Student: How does an antibody cover a helical surface where greasy leucines lie beside amides and positive charges, without leaving those polar groups short of partners? The target is FlgN from Sulfobacillus, and the binder is an antibody Fv.

Target sequence: MNEFDALMHHLMTLETLTEQKIDAATSRDTSRLVQLLQEELDPLNYINQHLLDLATLSQAQRKIIGQHAMRWQERTQFLHDVLQTQLGYCDFVRMLMGDTRAQALNMDL

Starting design: VH: QVQLQQSGPRLVRPSQTLSLTCAISGDSVTKRYVEWSWIRQSPSRGLEWLGRTYYNGGVNNYYAVSVKSRITVNPDTSRNQFTLQLNSVTPEDTALYYCARGGFFTWLLGALDYWGQGTLVTVSS VL: QSALTQPASVSGSPGQSITISCTGTSSDVESYSIISWYQQHPDKAPKVLLYDVDERPSGVSSRFSGSKSGNTASLTISGLQAEDQADYHCSSFGSNGIEVFGGGTKLTVL

Computed backbone of the complex, before any changes:
Amino acid sequence: MNEFDALMHHLMTLETLTEQKIDAATSRDTSRLVQLLQEELDPLNYINQHLLDLATLSQAQRKIIGQHAMRWQERTQFLHDVLQTQLGYCDFVRMLMGDTRAQALNMDL
Amino acid sequence: QVQLQQSGPRLVRPSQTLSLTCAISGDSVTKRYVEWSWIRQSPSRGLEWLGRTYYNGGVNNYYAVSVKSRITVNPDTSRNQFTLQLNSVTPEDTALYYCARGGFFTWLLGALDYWGQGTLVTVSS
Amino acid sequence: QSALTQPASVSGSPGQSITISCTGTSSDVESYSIISWYQQHPDKAPKVLLYDVDERPSGVSSRFSGSKSGNTASLTISGLQAEDQADYHCSSFGSNGIEVFGGGTKLTVL
């Protein structure tokens, strides 16, 4: 597998995992969200170790990778916004009910 | 809307350390694949990239060869800012200093899309 | 030393097209494969016009276009306008993680 194919493979895996994380977050499936965060560690590590290889690719190859990276970052930001809204709602409900159990449901994200 | 606000001294004596700070609003210094750079500009040398820092599971730094022995660029996650330290300055380091944001893995591919206002630093006794 | 050479100045009349060159002096072509262009008006910070040779960020006019042949990148401004009068800088980014700027080109609109 050449450098472009390897980068594309791992980036597309990250895109897929991010869409699945969004589905898990909107469904409030926290155990699945945690599992997906674990699954993305290897693809993330690959991208991190090969980031400068972009400069060795063709312009056409960088354009394709850039489009996917852009979408991945946009979807990651959307996930962050969804989770921020859910955490704010949980904090609001906890404040109204005075329930200390709600603090245990606040996830480190 | 990303904004970069610079601060630091405008006069530094030779042999001292030049220290500048760039405060970030509308973005995060730890945002993955976003790069935070220092650039300087003088009439004699034009634009000169000095170095960058980026967060990618940890802090990663790249420095221009001309200053590598004297420069440090550090992120400060608690204040959402990043700093430049340039040791052992001489009058040759007199310049207008900019901080800037870039994206390596995004549409910008290392281009610098947001810049600070600039800080004119004079190195003189 | 890996430097990018630009002409010191260029000029043109409104409506004309002009081209600014950016030539690497190193034999390391990989160090100059990702080229960007910046516009800088007096007393302002630079503004990115193009990245990766010819890609335009959102909000940048299609009058600005780029190309690269061998070790020379070019910025072309078509339909020259008075507000195009500025300094223009090229930069390169290579696999060694080092960024380099050209010396800059002053464009005068006649």

Tutor: It needs both nonpolar and polar chemistry. At the start, heavy Phe104 and Phe105 in CDR-H3 lie against the patch around target Leu51, while acidic side chains in CDR-L2 meet target Gln59, Arg62 and Lys63. Numbering is sequential along each chain, and binder residues are marked heavy or light. All structures and binding changes here come from a computational model assessing predicted interfaces, with nothing measured.

Student: What happens with light E30S + F93V?

Tutor: Predicted binding is essentially unchanged, so the start remains the running best. Light Phe93 rests on target Leu52, whereas valine only grazes target Ala55. Light Glu30 has no steady partner, and its replacement also just brushes Ala55. The lost ring contact seems affordable in this pairing.

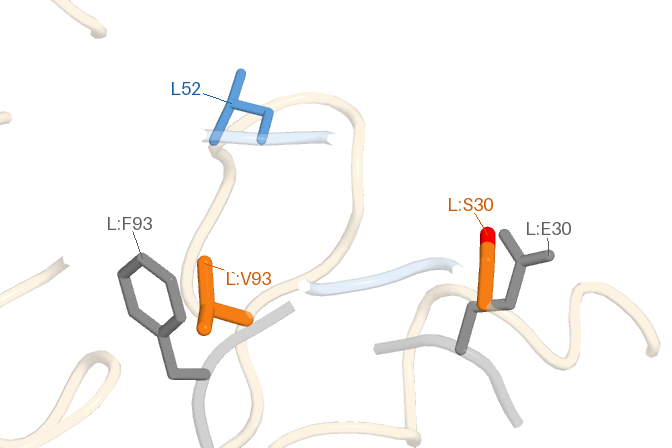
Light E30S + F93V near target Leu52, with old side chains gray, new ones orange and target residues blue. In every panel, a dashed line is a polar contact in that particular model; the description keeps to bonds found in a majority of the models.

Student: And heavy F105L + W107N, in CDR-H3?

Tutor: This mutant ranks level with the start and is set aside. Leucine keeps the phenylalanine's contacts with target Leu51, Leu54 and Ala69 but gives up Leu11, Ile47, Ile65 and Trp72. Asparagine hardly reaches target Met70, which the tryptophan covers. The contacts don't explain why so much lost packing costs so little.

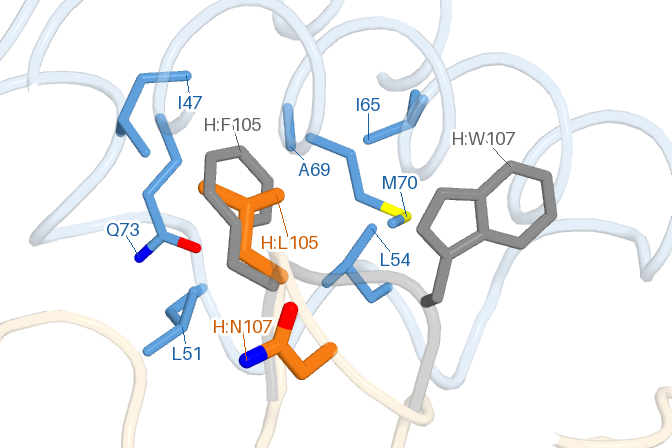
Heavy F105L + W107N among target Ile47, Leu51, Leu54, Ile65, Ala69 and Met70.

Student: What about heavy W107K + L109F?

Tutor: It is computed to be neutral, and the start stays. Lysine still lies against target Met70, plausibly using its hydrocarbon stem. Heavy Leu109 only skims target Arg62, while phenylalanine presses on both that residue and Leu54. Any gain may be offset by heavy Phe105 losing target Leu11.

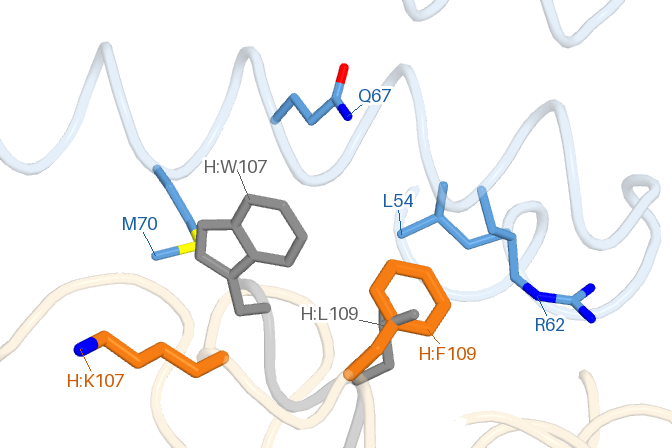
Heavy W107K + L109F with target Leu54, Arg62, Gln67 and Met70.

Student: How does heavy F104V + light D52T fare?

Tutor: Predicted binding is greatly reduced. In the start, heavy Phe104 covers target Leu51 and Leu52, and light Asp52 makes a salt bridge to target Arg62 and a backbone hydrogen bond to Gln59. The mutant cannot be placed reliably, so its contacts are unknown. Losing the ring, the charge or both could be responsible.

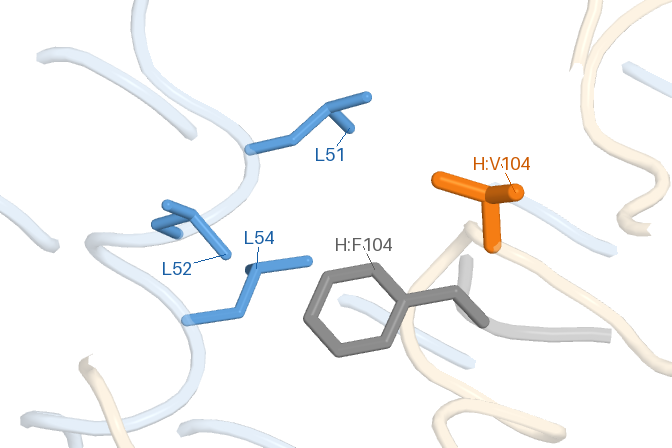
Heavy F104V beside target Leu51, Leu52 and Leu54.

Student: And heavy T106Q + light D52T?

Tutor: That ranks far lower too, again without a trustworthy pose. Heavy Thr106 has only glancing contact with target Met70 and Gln73. Suspicion falls on the shared light D52T, since threonine cannot balance the charge of target Arg62, but that substitution never appears alone.

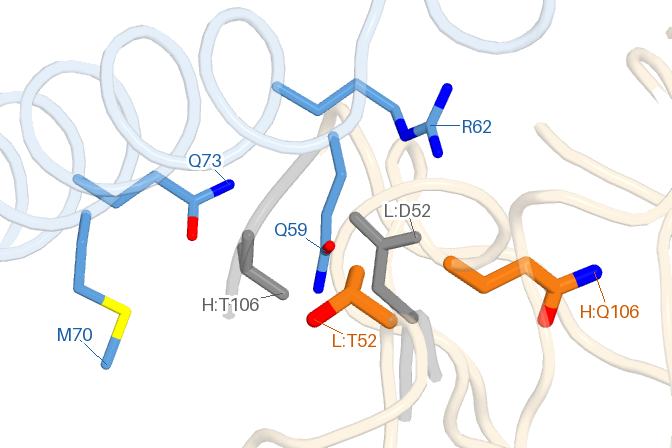
Heavy T106Q + light D52T laid onto the earlier design's pose, with target Gln59, Arg62, Met70 and Gln73.

Student: What does heavy T106F + light Y32L do?

Tutor: Predicted binding is improved, and both substitutions enter the running best. Where threonine skims target Met70 and Gln73, phenylalanine settles against Ala69. Alanine's small side chain can leave room on a helix for a ring. Light position 32 has no steady contact before or after, so the phenylalanine is the likelier cause, though it isn't isolated.

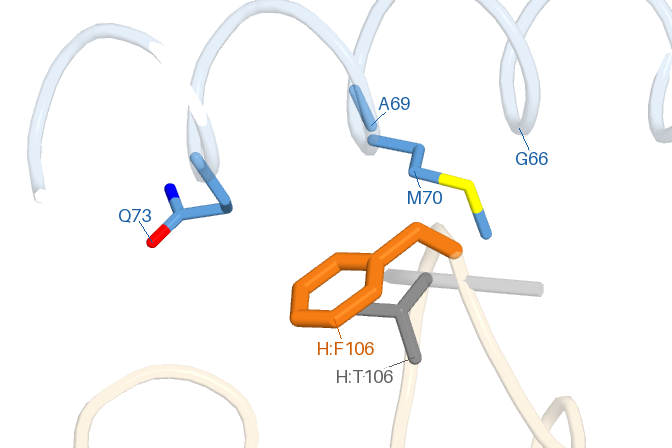
Heavy T106F with target Gly66, Ala69, Met70 and Gln73.

Student: What about heavy Y33Q + light D52W?

Tutor: It is computed to be strongly unfavorable. Heavy Tyr33 in CDR-H1 hydrogen-bonds to target Asn48 and lies against Leu51 and Trp72. In a shifted pose, glutamine keeps Trp72 but bonds to Thr76 instead. Light Trp52 leans on target Leu54 and Arg62 without the aspartate's salt bridge, and heavy Tyr62 and light Ile34 lose their packing. A new salt bridge from heavy Arg32 to target Glu40 apparently cannot compensate.

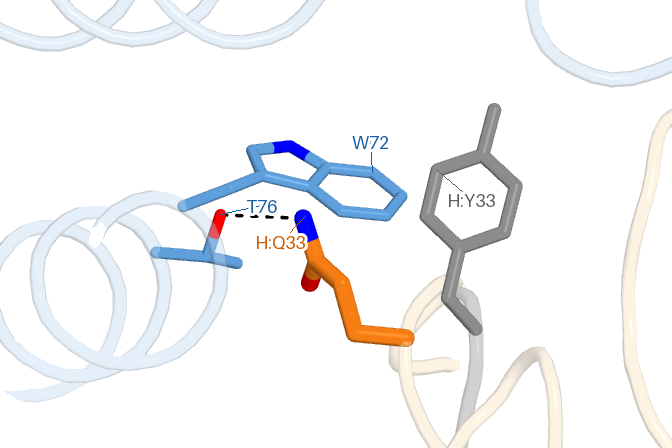
Heavy Y33Q near target Trp72 and Thr76, with the old binder laid onto the new pose.

Student: And light S33T + G94A?

Tutor: This mutant is inferior by the score. Light Ser33 in CDR-L1 nestles against target Ala55, hydrogen-bonds to its backbone, and uses its own backbone to bond to target Arg62. Threonine holds none of these steadily, perhaps because its extra methyl group crowds the site. Light position 94 just brushes Ala55 either way.

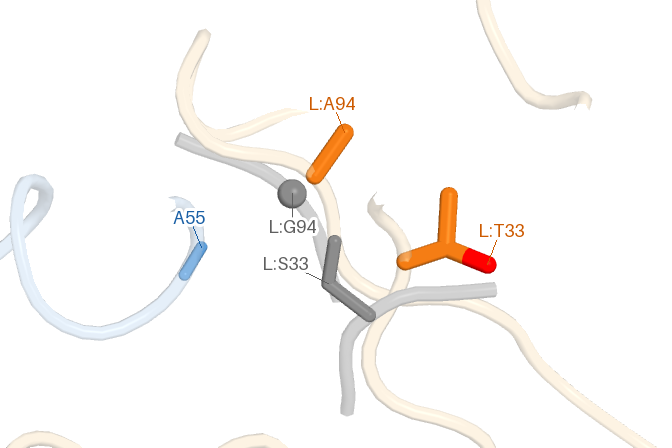
Light S33T + G94A beside target Ala55.

Student: How does heavy N56I + light I34H compare?

Tutor: It ranks lower than the running best. Isoleucine cannot reproduce the hydrogen bond from heavy Asn56 in CDR-H2 to target Asn48. The pose shifts, and heavy Tyr33 loses its bond to that amide too. Light His34 keeps contact with target Ala55 and Arg62 and adds a hydrogen bond to the latter, so the losses at Asn48 may be the greater problem.

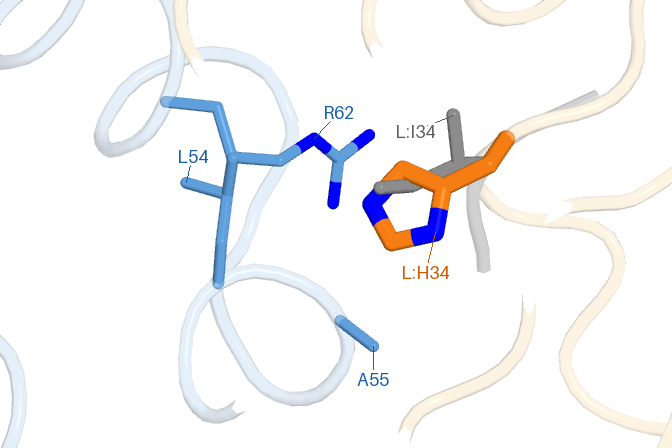
Light I34H with target Leu54, Ala55 and Arg62.

Student: What happens with heavy F106V + light S95Y?

Tutor: Predicted binding is reduced. Valine still sits on target Ala69, and light position 95 stays at the fringe of target Leu52, Ala55 and Thr56. Valine's smaller surface may matter, as may heavy Tyr33 again losing its hydrogen bond to target Asn48.

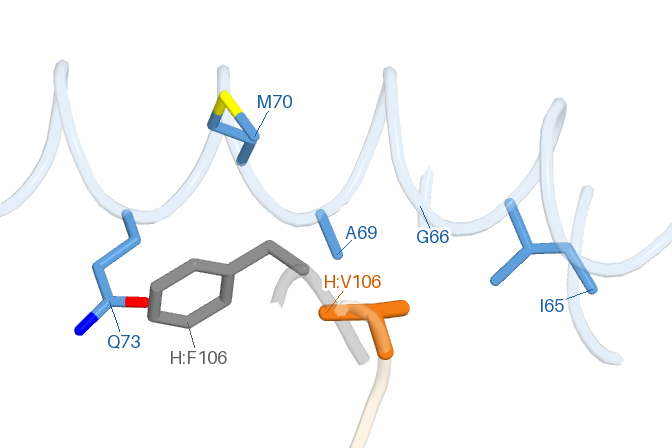
Heavy F106V with target Ile65, Gly66, Ala69, Met70 and Gln73.

Student: And light I34R + S95L?

Tutor: By the score it is far inferior, and no dependable pose emerges. Light Ile34 lies against target Ala55 and Arg62, so arginine there would plausibly bring like charges together. Light Ser95 has only marginal contacts to lose, though the leucine could contribute.

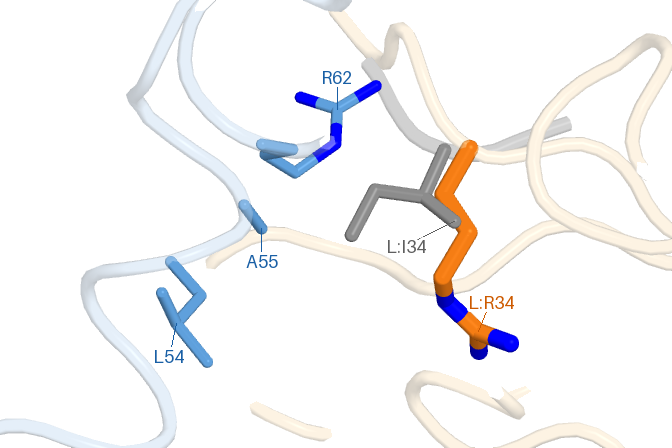
Light I34R with target Leu54, Ala55 and Arg62.

Student: What about heavy F106E + light S33W?

Tutor: The pair is computed to be unfavorable. Glutamate gives up the ring's contact with target Ala69 and scarcely reaches Gln73, as might be expected of a charge at a nonpolar patch. Tryptophan loses the serine's hydrogen bonds to target Ala55 and Arg62. Heavy Trp107 gains packing on target Met70, evidently too little to make up the difference.

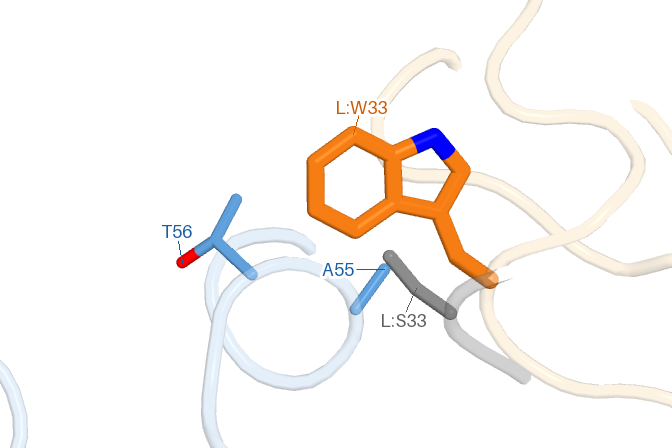
Light S33W beside target Ala55 and Thr56.

Student: What does heavy Y54S + light E55S do?

Tutor: It ranks higher and becomes the running best. Heavy Tyr54 only grazes target Leu51, and serine has no steady contact. Light Glu55 by now merely skirts target Gln59 and Lys63, and serine stays near Lys63. Elsewhere, heavy Phe104 gains target Leu54 and heavy Phe105 gains target Trp72, while heavy Asn56 loses its hydrogen bond to target Asn48. The benefit may be indirect, with smaller side chains letting CDR-H3 settle differently.

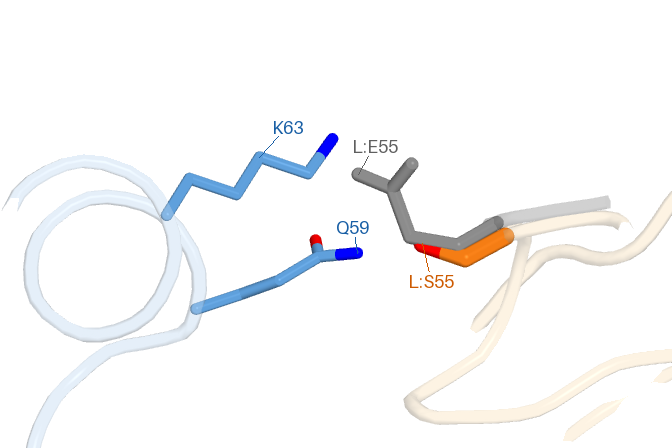
Light E55S near target Gln59 and Lys63.

Student: And heavy R32M + light I34F?

Tutor: Predicted binding is sharply reduced. Heavy position 32 just brushes target Asn48 as either residue, while light Phe34 keeps target Ala55 and Arg62 and adds Leu54. These contacts don't account for the drop, although every mutant replacing light Ile34 so far ranks lower.

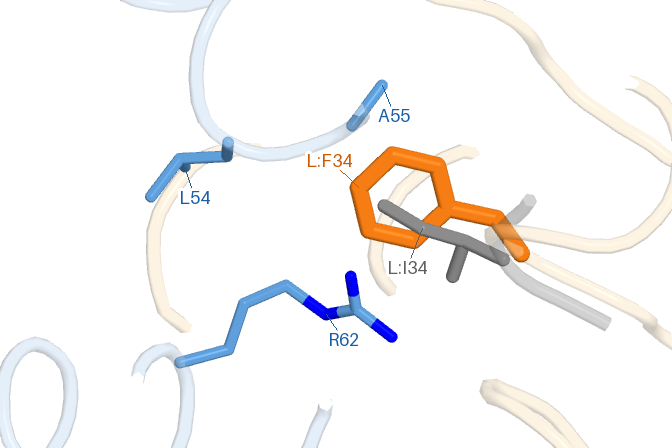
Light I34F with target Leu54, Ala55 and Arg62.

Student: How does heavy E35F + S54Y fare?

Tutor: It is superior by the score, so the running best takes heavy Phe35 and regains heavy Tyr54. Neither outgoing residue has a steady contact, and both rings lightly touch target Leu51 and Leu52. Replacing a charge near those leucines plausibly helps, though the two effects can't be separated. Heavy Asn56 gains backbone-mediated hydrogen bonds with target Asn48, and heavy Phe105 picks up target Leu52 as heavy Phe104 leaves the leucines.

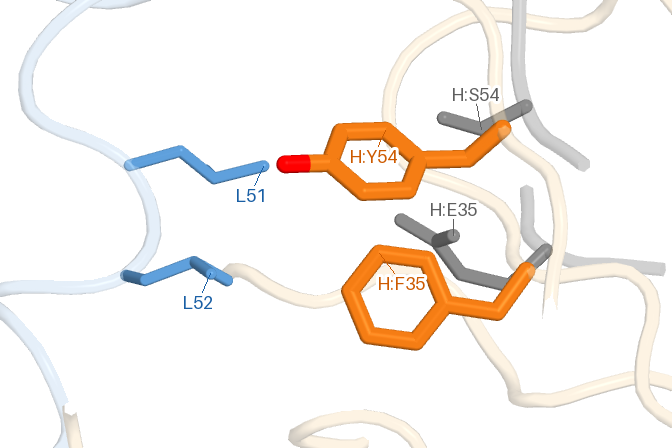
Heavy E35F + S54Y beside target Leu51 and Leu52.

Student: What about heavy N56P + light L32I?

Tutor: Predicted binding is about the same, and neither substitution is kept. Proline loses the asparagine's bonds to target Asn48, and isoleucine loses the contact light Leu32 now makes with target Thr56. The pose shifts and heavy Tyr33 also loses its bond to Asn48, but heavy Tyr54 forms one, which may compensate.

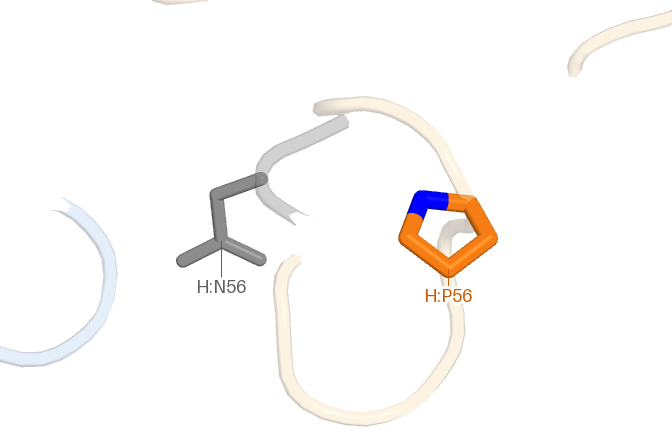
Heavy N56P, with the old binder laid onto the new pose.

Student: And heavy F105S + light G97R?

Tutor: This mutant ranks lower. Heavy Phe105 spans target Leu51, Leu52 and Leu54, whereas serine hardly reaches Leu51 and Leu54. Light Arg97 lies against target Leu52, which glycine only skims, and heavy Tyr33 rearranges, losing target Trp72. Since leucine is tolerated at heavy position 105 in an earlier mutant, the loss of nonpolar bulk is a reasonable explanation.

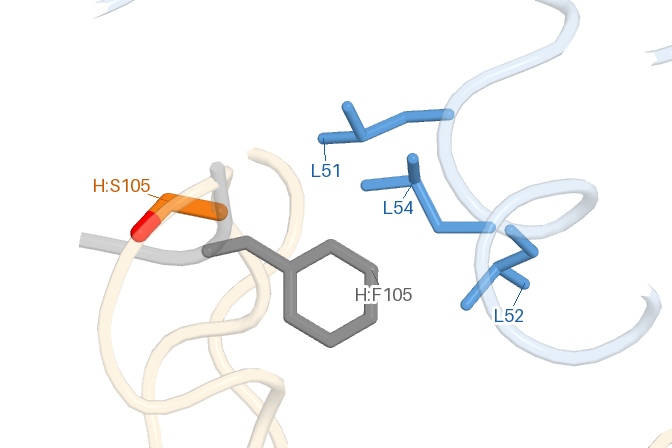
Heavy F105S with target Leu51, Leu52 and Leu54.

Student: Which design ranks highest overall?

Tutor: The one carrying heavy E35F + T106F and light Y32L + E55S. Its predicted binding is greatly improved over the start, and its interface is modelled with confidence.

Final design: VH: QVQLQQSGPRLVRPSQTLSLTCAISGDSVTKRYVFWSWIRQSPSRGLEWLGRTYYNGGVNNYYAVSVKSRITVNPDTSRNQFTLQLNSVTPEDTALYYCARGGFFFWLLGALDYWGQGTLVTVSS VL: QSALTQPASVSGSPGQSITISCTGTSSDVESLSIISWYQQHPDKAPKVLLYDVDSRPSGVSSRFSGSKSGNTASLTISGLQAEDQADYHCSSFGSNGIEVFGGGTKLTVL

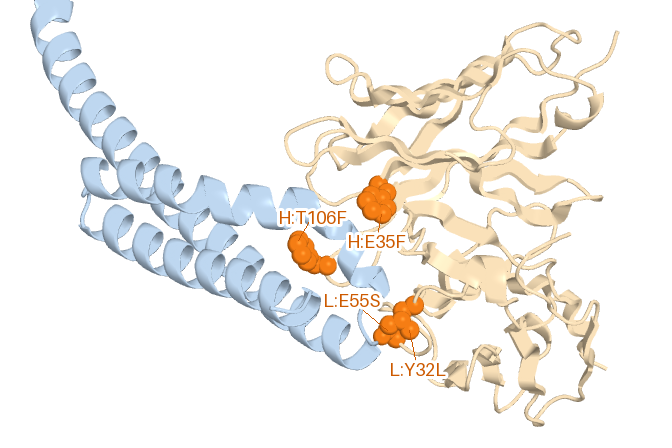
The whole final complex, with the target pale blue, the binder pale orange and side chains that differ from the start as orange spheres.

Student: So what does this target want from a binder?

Tutor: The predictions favor large nonpolar side chains in CDR-H3. In the final design, heavy Phe106 reaches target Ile47, Leu51, Leu54, Ile65 and Ala69, and heavy Phe105 covers the leucine patch, with heavy Phe35 at its edge. Heavy Trp107, over target Met70, appears more replaceable.

Around that core, they favor hydrogen-bond partners for target Asn48, here heavy Tyr33 and Asn56, and a carboxylate at light position 52 facing target Arg62. Light Ile34 suits the surface of target Ala55 and Arg62, while light Asp54 pairs with target Gln59 and Lys63.

They disfavor mutants with valine or glutamate in place of heavy Phe106, serine at heavy position 105, larger residues in place of light Ser33, a ring or positive charge at light position 34, or no acid at light position 52. Because the substitutions come in pairs, each preference for a single position remains an inference.